A nanobody against an arginine transporter

An arginine stands out at this site, offering a positive charge and a long carbon stem from a loop beside helices rich in nonpolar side chains. The target is an arginine transporter from Alphaproteobacteria, and the binder is a nanobody. All structures and effects on binding here are inferred by computation, not observed.

Target sequence: MKTFAFAAALAVFSVPVIEAHAGPIESACLRSDRPGASRGLCGCIQNAADLTLTRGDQKQAARFFRDPHEAQEVRQSDRRRDAAFWERYRRFGATAEAFCS

Starting nanobody: EVQLVESGGGVVQPGGSLRLSCAASGFTFSSYGMSWVRQAPGKGPEWVSSIIGRGGTTLYADSVKGRFTISRDNSKNTLYLQMNSLRPEDTALYYCAKEVLPLPGLYGYSSQGTLVTVSS

Predicted complex (target, then binder):
Amino acid sequence: MKTFAFAAALAVFSVPVIEAHAGPIESACLRSDRPGASRGLCGCIQNAADLTLTRGDQKQAARFFRDPHEAQEVRQSDRRRDAAFWERYRRFGATAEAFCS
Amino acid sequence: EVQLVESGGGVVQPGGSLRLSCAASGFTFSSYGMSWVRQAPGKGPEWVSSIIGRGGTTLYADSVKGRFTISRDNSKNTLYLQMNSLRPEDTALYYCAKEVLPLPGLYGYSSQGTLVTVSS
């Protein structure tokens, strides 16, 4: 008697391990020493950033967590590019406050 | 409701000192970065100093560095600005501001301000 073992070769679809990267705002927020920064809040802030900021803007805003003095320099800058960025950043902040408070 | 009430402004001679206080209520004071901002007559708002982070990291505008000291007492919900070696160009309305969420440089609330006048 020959026993047929059905080896169902489950094709293990090797999904490439795509590392789920926190967005740049979320990552910078979580690595900061700001006392209000939590996983839930930093994630919510990132969602607001995805709705309101380009990827380039998000990288610039992420630097503010590492160098808060840079945020003040940009806020007070007379350069047209900085003033335009600051207006987008301010609108992002308003969206984040509405969603995440 | 969020309230920020500052005091300690006045008239002082050049080289003098003042200490500003900002009493906070209506939020968890220790969870937010706090700043001092000033507005001189006929000018836009100028950031002066911030205190942020769990370790109380302090930041100063170049124009006040070495002369002004920001501090906070979380047990009293109070922010301070010690101003030494005052100059006529320090004349301004000084107000305190609370960060919006943990977002650098964005302020959701600010006080009405206290006038500091530095003149002979």
């Amino acid at each position: 008697m020959k026993t047929f073992a059905f080896a169902a070769a489950l094709a293990v679809f090797s999904v490439p391990v795509i590392e789920a990267h926190a967005g740049p705002i979320e990552s910078a927020c979580l690595r900061s020493d700001r006392p209000g920064a939590s996983r839930g809040l930093c994630g919510c802030i990132q969602n607001a950033a995805d709705l309101t900021l380009t990827r380039g803007d998000q990288k610039q805003a992420a630097r503010f967590f590492r160098d808060p003095h840079e945020a003040q320099e940009v806020r007070q800058s007379d350069r047209r590019r900085d003033a335009a960025f600051w207006e987008r950043y301010r609108r992002f902040g308003a969206t984040a406050e509405a969603f995440c408070s | 409701e969020v309230q920020l009430v500052e005091s300690g402004g006045g008239v002082v001679q050049p080289g003098g000192s003042l200490r500003l206080s900002c009493a906070a209520s209506g939020f968890t004071f220790s969870s937010y970065g706090m700043s001092w901002v000033r507005q001189a007559p006929g000018k836009g708002p100028e950031w002066v100093s911030s205190i942020i982070g769990r370790g109380g990291t302090t930041l100063y505008a170049d124009s006040v560095k070495g002369r002004f000291t920001i501090s906070r007492d979380n047990s009293k919900n109070t922010l301070y600005l010690q101003m030494n070696s005052l100059r006529p160009e320090d004349t301004a309305l000084y107000y305190c501001a609370k960060e919006v969420l943990p977002l650098p440089g964005l302020y959701g609330y600010s006080s009405q301000g206290t006038l500091v006048t530095v003149s002979s």

Numbering runs sequentially along each chain, without an antibody scheme. Every change is made in the binder, and each round is compared with the parent sequence, the best design up to that point.

Q: Round 1 changes G to Y at position 53 and G to D at position 105. The first glycine grazes target D33, R34 and P35, the second target Q72, R75 and W86. What do side chains here do?

A: The variant ranks far worse and is dropped. No reliable binding pose emerges. Either position may need glycine's small size or backbone freedom.

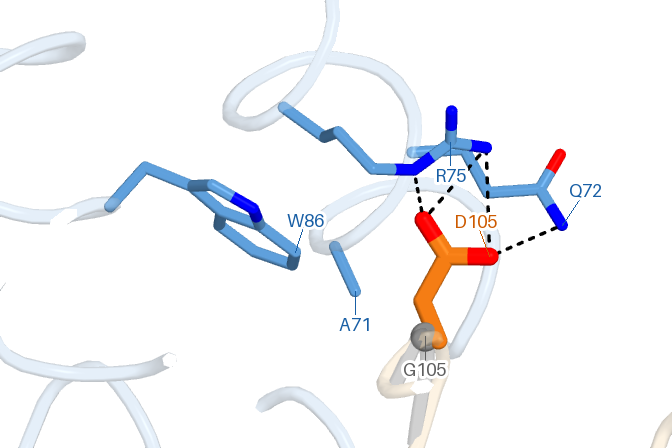
G to D at position 105, with the old residue in gray, the new in orange, and target A71, Q72, R75 and W86 in blue. In every panel, a dashed line is a polar contact in that particular model; a bond that most other predictions lack is treated as absent in the text.

Q: Round 2 tries V to L at position 100, L to V at 101 and G to F at 105. Binder V100 rests on target E97, L101 meets target I45 and A96, and G105 skims target W86. How does it fare?

A: It comes out far behind in the prediction and is discarded. The binder cannot be placed with confidence, so contacts do not reveal the cause.

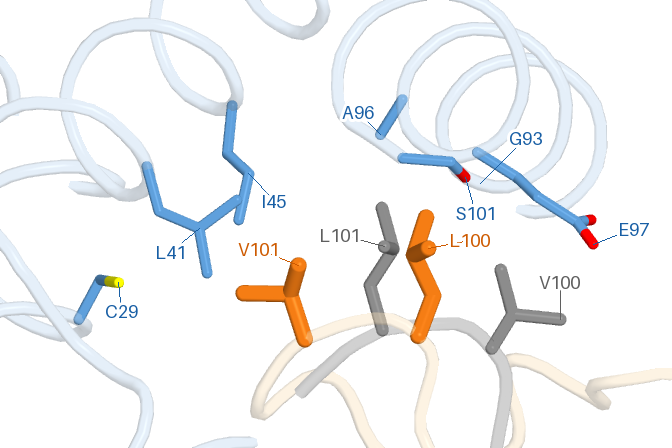
V to L at position 100 and L to V at 101, near target I45, A96 and E97.

Q: Round 3 changes E to D at position 99 and P to S at 102. Binder E99 forms a salt bridge with the target's loop arginine, R34, while P102 lies against target R34, L41 and I45. What follows?

A: The pair is expected to reduce affinity greatly, so the parent sequence stays. No dependable pose is found. The shorter aspartate may fail to reach R34, though this round cannot separate the changes.

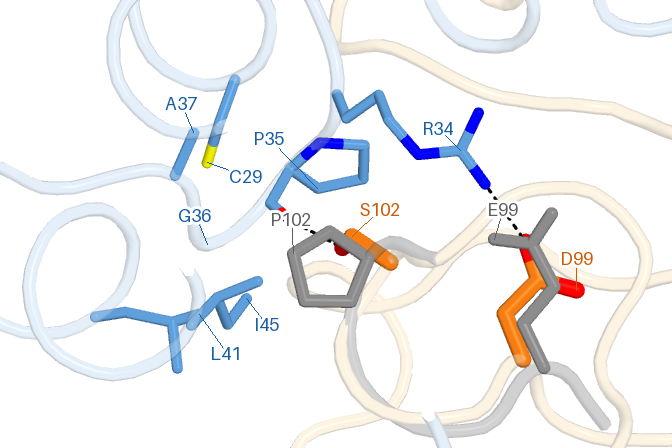
E to D at position 99 and P to S at 102, near target R34, L41 and I45.

Q: Round 4 combines S to M at position 31, I to V at 52 and G to R at 55. Binder S31 brushes target P35 and G36, I52 contacts target R34 and P68, and G55 hardly reaches target D33. Where does it rank?

A: It ranks better, and all three changes enter the parent sequence. M31 settles against target P35, V52 keeps its packing on target R34, and R55 lies along target D33 and hydrogen-bonds to it through its backbone. Fuller coverage of the target loop probably helps, but no single change can be credited.

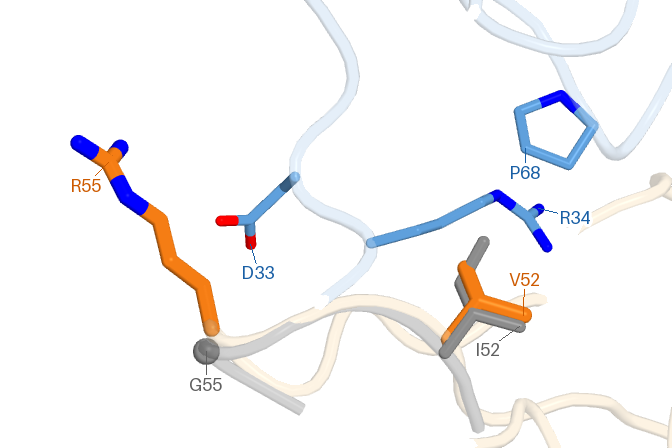
I to V at position 52 and G to R at 55, near target D33, R34 and P68.

Q: Round 5 makes V to A at position 52, P to N at 104 and L to H at 106. Binder V52 touches target R34. P104 nestles among target R34, F64 and F65, its backbone hydrogen-bonded to target Y89, and L106 covers target W86, Y89 and R90. What is the result?

A: The design ranks far worse and is set aside, with no credible pose. Asparagine and histidine are plausibly too polar for this largely aromatic surface.

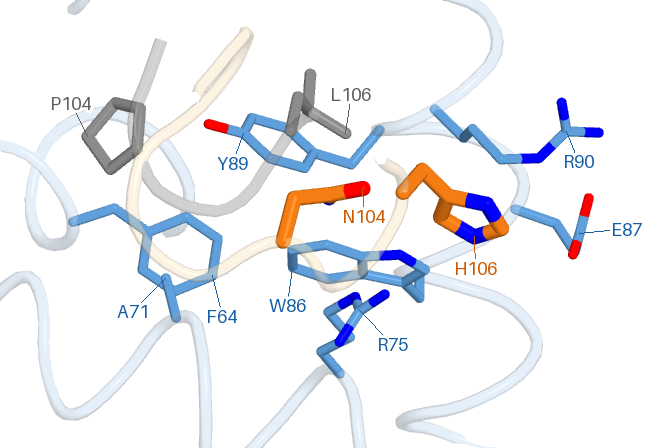
P to N at position 104 and L to H at 106, laid onto the earlier pose near target F64, W86, Y89 and R90.

Q: Round 6 changes only Y to T at position 107. The tyrosine hydrogen-bonds to target Q72 and leans on target R75. What does threonine do?

A: It is expected to enhance affinity and is carried forward. T107 has no lasting contact with the target, so contacts do not explain the gain. Perhaps a smaller residue lets the binder's long loop settle more easily.

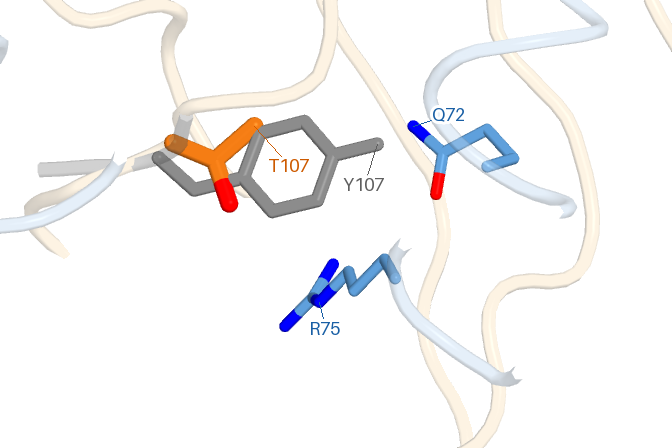
Y to T at position 107, beside target Q72 and R75.

Q: Round 7 pairs R to G at position 54 with P to F at 104. Binder R54 packs against and hydrogen-bonds to target D33 and P35, and P104 sits against target R34, F64 and F65. How does the pair compare?

A: The prediction puts it far behind, and neither change is kept. There is no trustworthy pose, but losing proline and adding glycine could loosen both binder loops.

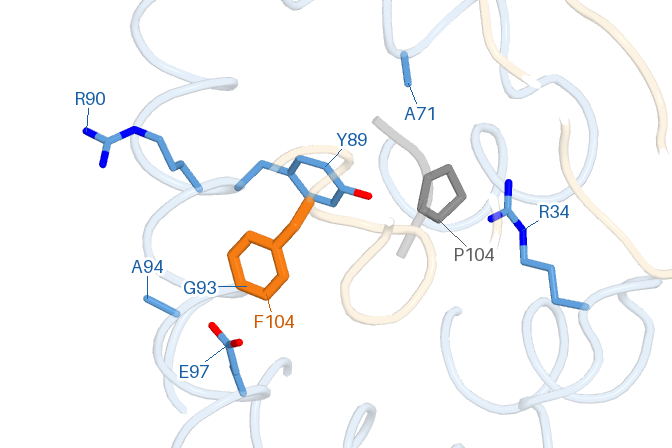
P to F at position 104, laid onto the earlier pose near target R34, Y89 and G93.

Q: Round 8 tries R to K at position 55 and L to Y at 101. In the parent sequence, R55 makes a salt bridge with target D33, and L101 touches target I45, A96 and E97. What happens?

A: The variant ranks far worse and is rejected. K55 retains only the backbone hydrogen bond to target D33. Y101 turns toward target L41 and hydrogen-bonds to the backbone of target P35 and G36, while binder L103 loses target I45. The new polar bonds apparently do not repay the lost packing and salt bridge.

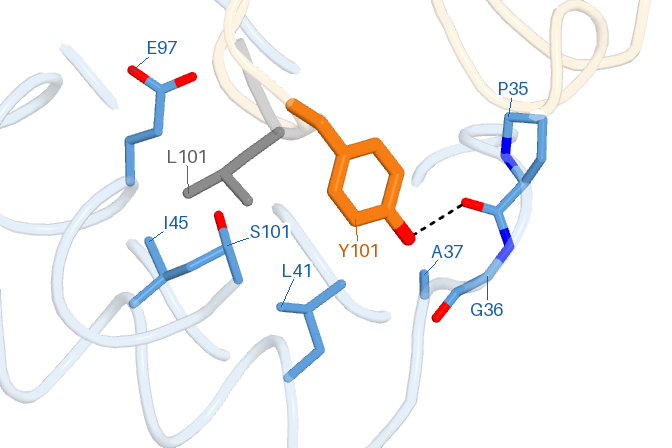
L to Y at position 101, among target P35, G36, L41 and I45.

Q: Round 9 brings R to K at position 54, L to D at 59 and P to I at 104. These residues contact target D33 and P35, target P68, and target R34, F64 and F65, respectively. What is the effect?

A: Affinity is expected to fall sharply, and the parent sequence stands. Without a reliable pose the cause is uncertain, though a charge beside nonpolar P68 and the loss of proline's ring are both candidates.

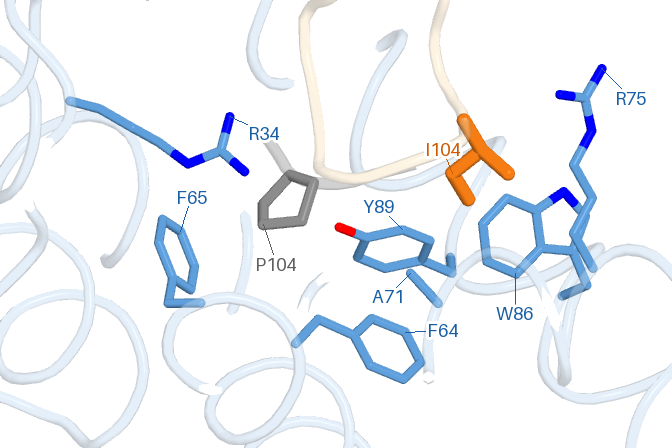
P to I at position 104, laid onto the earlier pose near target R34, F64, F65 and Y89.

Q: Round 10 changes R to L at position 54, V to I at 100 and G to P at 105. Binder R54 holds target D33 and P35, V100 meets target E97, and G105 grazes target A71, Q72, R75 and W86. Where does this land?

A: It lands far behind in the prediction and is dropped. No convincing complex forms. Proline might force an unsuitable backbone shape at 105, and leucine lacks arginine's polar tip.

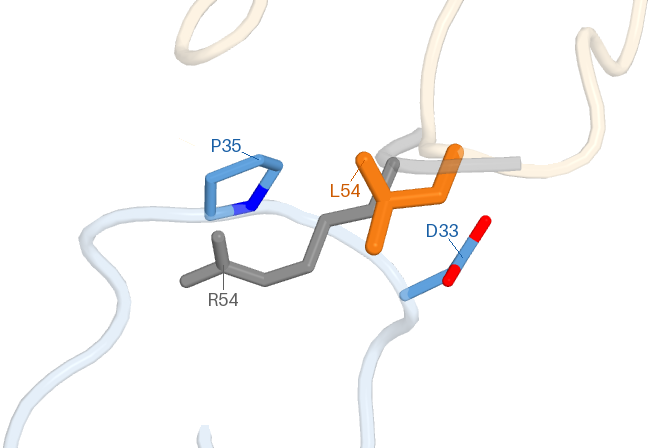
R to L at position 54, beside target D33 and P35.

Q: Round 11 joins V to L at position 100 with P to S at 102. The valine touches target E97, and the proline target R34, L41 and I45. How do these changes do together?

A: They come out ahead in the prediction, and both join the parent sequence. L100 reaches target G93 as well as E97, S102 touches only target R34, and binder V52 eases off that arginine. Leucine may fill the space that glycine leaves on the target helix. The losses in rounds 2 and 3 now point toward the accompanying changes, notably E to D at position 99.

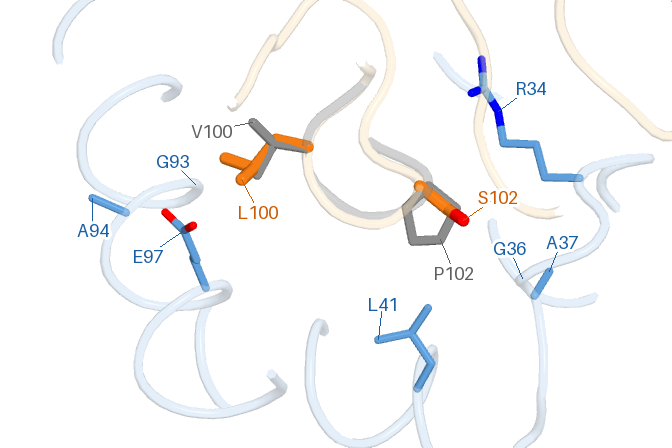
V to L at position 100 and P to S at 102, near target R34, G93 and E97.

Q: Round 12 makes M to S at position 31 and R to G at 55, restoring the starting residues. Binder M31 rests on target P35, and R55 on target D33. What comes of it?

A: The design ranks far worse, so M31 and R55 stay. S31 scarcely reaches P35, G55 makes no steady contact, and neighboring binder R54 loses its hydrogen bonds to D33. The pair seems to help hold the target loop in place against the binder.

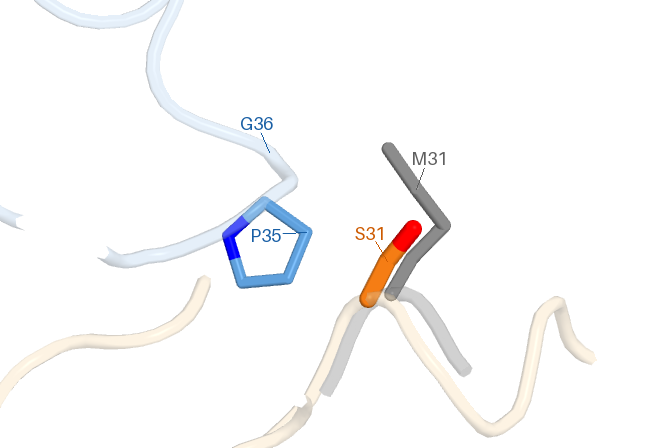
M to S at position 31, beside target P35 and G36.

Q: Round 13 tries F to I at position 29, M to S at 31 and G to F at 105. Binder F29 has no stable target contact, M31 touches target P35, and G105 skims target A71, Q72, R75 and W86. What is predicted?

A: A large drop in affinity is expected, and nothing is kept. F105 packs against target P68, A71, Q72 and W86, but binder W47 and Y60 lose their backbone hydrogen bonds to target Q76 and H69, respectively. The ring may gain its own contacts by pushing the nanobody's framework away.

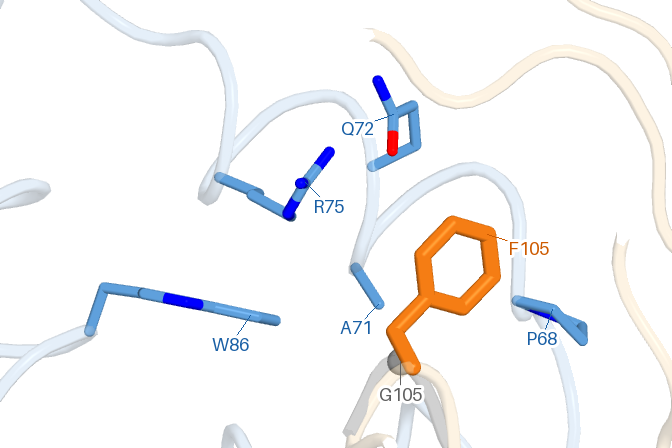
G to F at position 105, among target P68, A71, Q72 and W86.

Q: Round 14 changes just V to K at position 52, where the valine lightly touches target R34 and P68. How does lysine rank?

A: It ranks far worse, and valine stays. The pose is unresolved, but a long, positive side chain probably crowds this spot and repels R34.

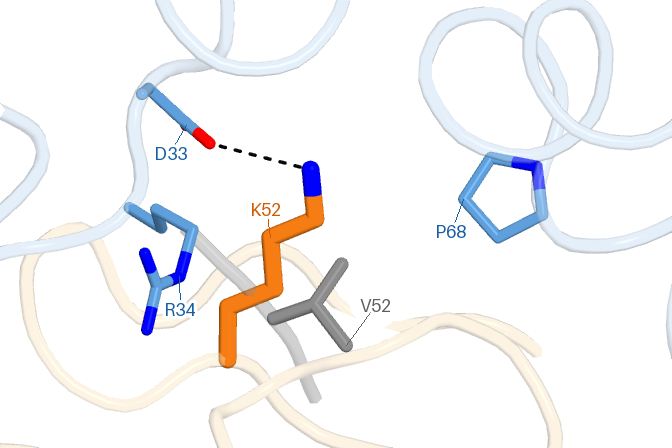
V to K at position 52, near target D33, R34 and P68.

Q: Round 15 changes S to E at position 102, where the serine lies against target R34. What does glutamate bring?

A: It comes out behind in the prediction, so serine remains. E102 touches target R34, G36 and L41 and hydrogen-bonds to the G36 backbone, but forms no salt bridge. These added contacts do not explain the loss, which may reflect the cost of partly burying a charge.

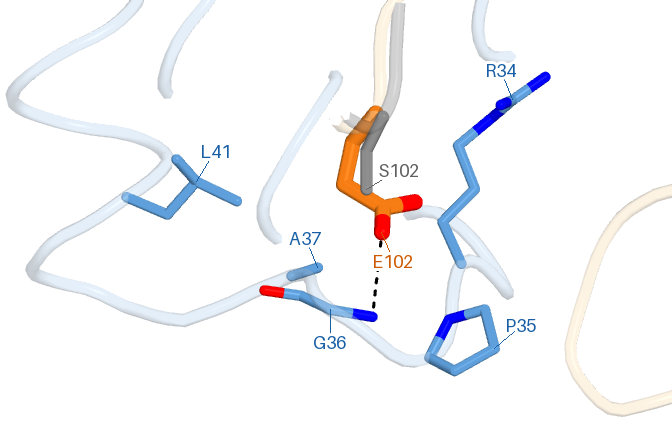
S to E at position 102, beside target R34, G36 and L41.

Q: Round 16 combines S to P at position 102, P to F at 104 and G to S at 105. Binder S102 meets target R34, P104 fits against target R34, F64 and F65, and G105 brushes target W86. What results?

A: The combination ranks far worse and is discarded. The pose shifts, with P102 taking over target F64, F65 and the hydrogen bond to Y89, while F104 moves to target G93, A94 and E97. S105 has no steady partner. This suggests that the aromatic patch prefers proline, even at the price of displacing the loop.

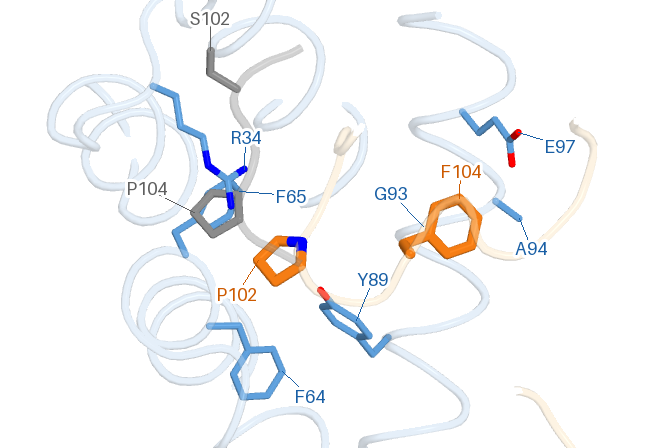
S to P at position 102 and P to F at 104, with the old binder laid onto the new pose near target F64, F65, Y89 and E97.

Q: Round 17 makes M to S at position 31, R to G at 55 and G to F at 105. Binder M31 and R55 contact target P35 and D33, respectively, and G105 just reaches target Q72 and W86. How does this set fare?

A: It trails far behind in the prediction and is dropped. No reliable pose appears. It may combine the loosened loop contacts of round 12 with the crowding suspected in round 13.

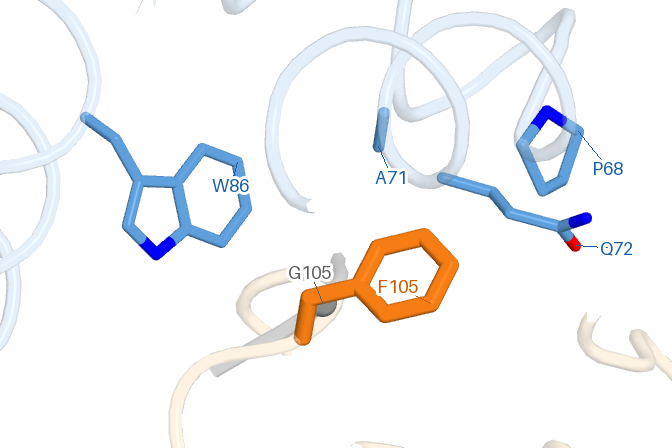
G to F at position 105, near target P68, A71, Q72 and W86.

Q: Round 18 tries M to S at position 31, V to T at 52 and R to N at 54. Binder M31 touches target P35, V52 grazes target R34 and P68, and R54 engages target D33 and P35. What do smaller polar residues do?

A: They are expected to reduce affinity greatly and are not adopted. S31 and T52 make only glancing contact, N54 has no steady partner, and binder R55 loses its hydrogen bond to D33. Letting go of that aspartate is again a likely cause.

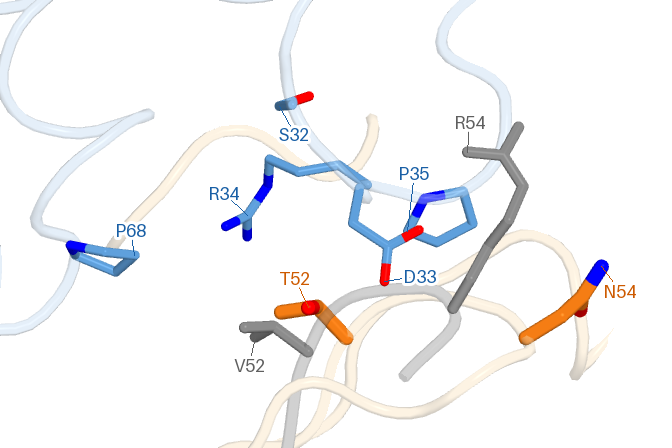
V to T at position 52 and R to N at 54, near target D33, R34 and P35.

Q: Round 19 changes R to G at position 54 and L to V at 101. The arginine lies against target D33 and P35, and the leucine against target A96. Where does the variant rank?

A: It ranks far worse, leaving the parent sequence in place. G54 keeps the backbone-to-backbone hydrogen bond with D33 but loses the packing, and binder S102 loses target R34. V101 touches target L41, A96 and E97. The missing arginine side chain may outweigh those contacts, although neither change is tested alone.

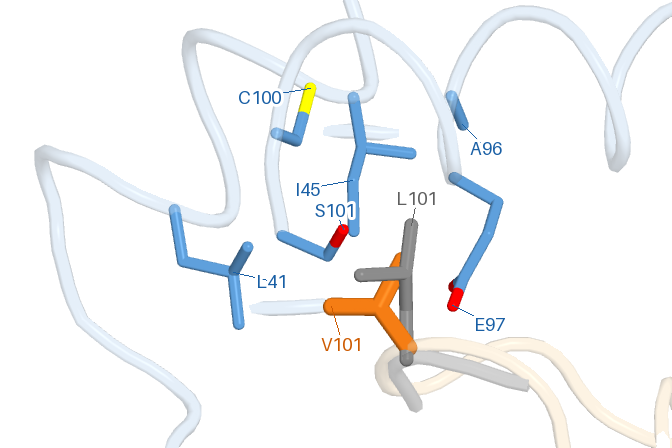
L to V at position 101, among target L41, A96 and E97.

The best design overall comes from round 11. It ranks far better than the start, and its interface is predicted with confidence. It carries S to M at position 31, I to V at 52, G to R at 55, V to L at 100, P to S at 102 and Y to T at 107.

Final nanobody: EVQLVESGGGVVQPGGSLRLSCAASGFTFSMYGMSWVRQAPGKGPEWVSSIVGRRGTTLYADSVKGRFTISRDNSKNTLYLQMNSLRPEDTALYYCAKELLSLPGLTGYSSQGTLVTVSS

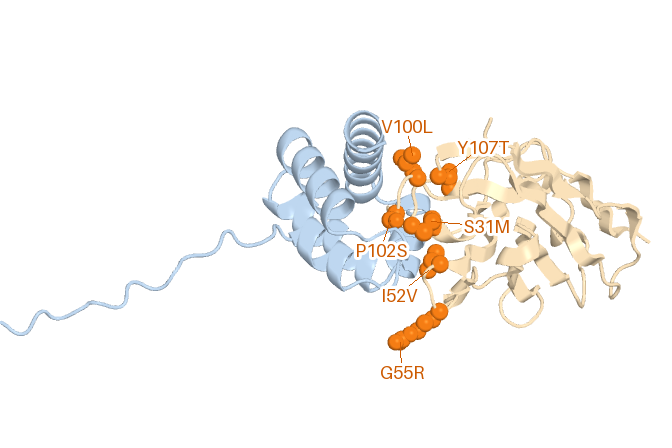
The final complex, with the target in pale blue, the binder in pale orange and side chains that differ from the start as orange spheres.

The predictions favor a binder that holds the target's loop while covering its helices. At the loop, they favor binder R54 and R55 on target D33, M31 on target P35, and E99 and a small S102 at target R34. On the helices, they favor binder leucines at 100, 101, 103 and 106, with P104 against target F64 and F65. Binder W47, L59 and Y60 complete the interface along target P68, H69, Q72 and Q76. Most of these preferences rest on grouped changes, and W47, Y60 and L103 are never varied.

Single changes argue against lysine at binder position 52 and glutamate at 102, and favor threonine over tyrosine at 107. Every variant that replaces binder R54, L101, P104 or G105 ranks far worse, always alongside other changes. The predictions therefore favor keeping those residues and avoiding new contacts that displace established ones.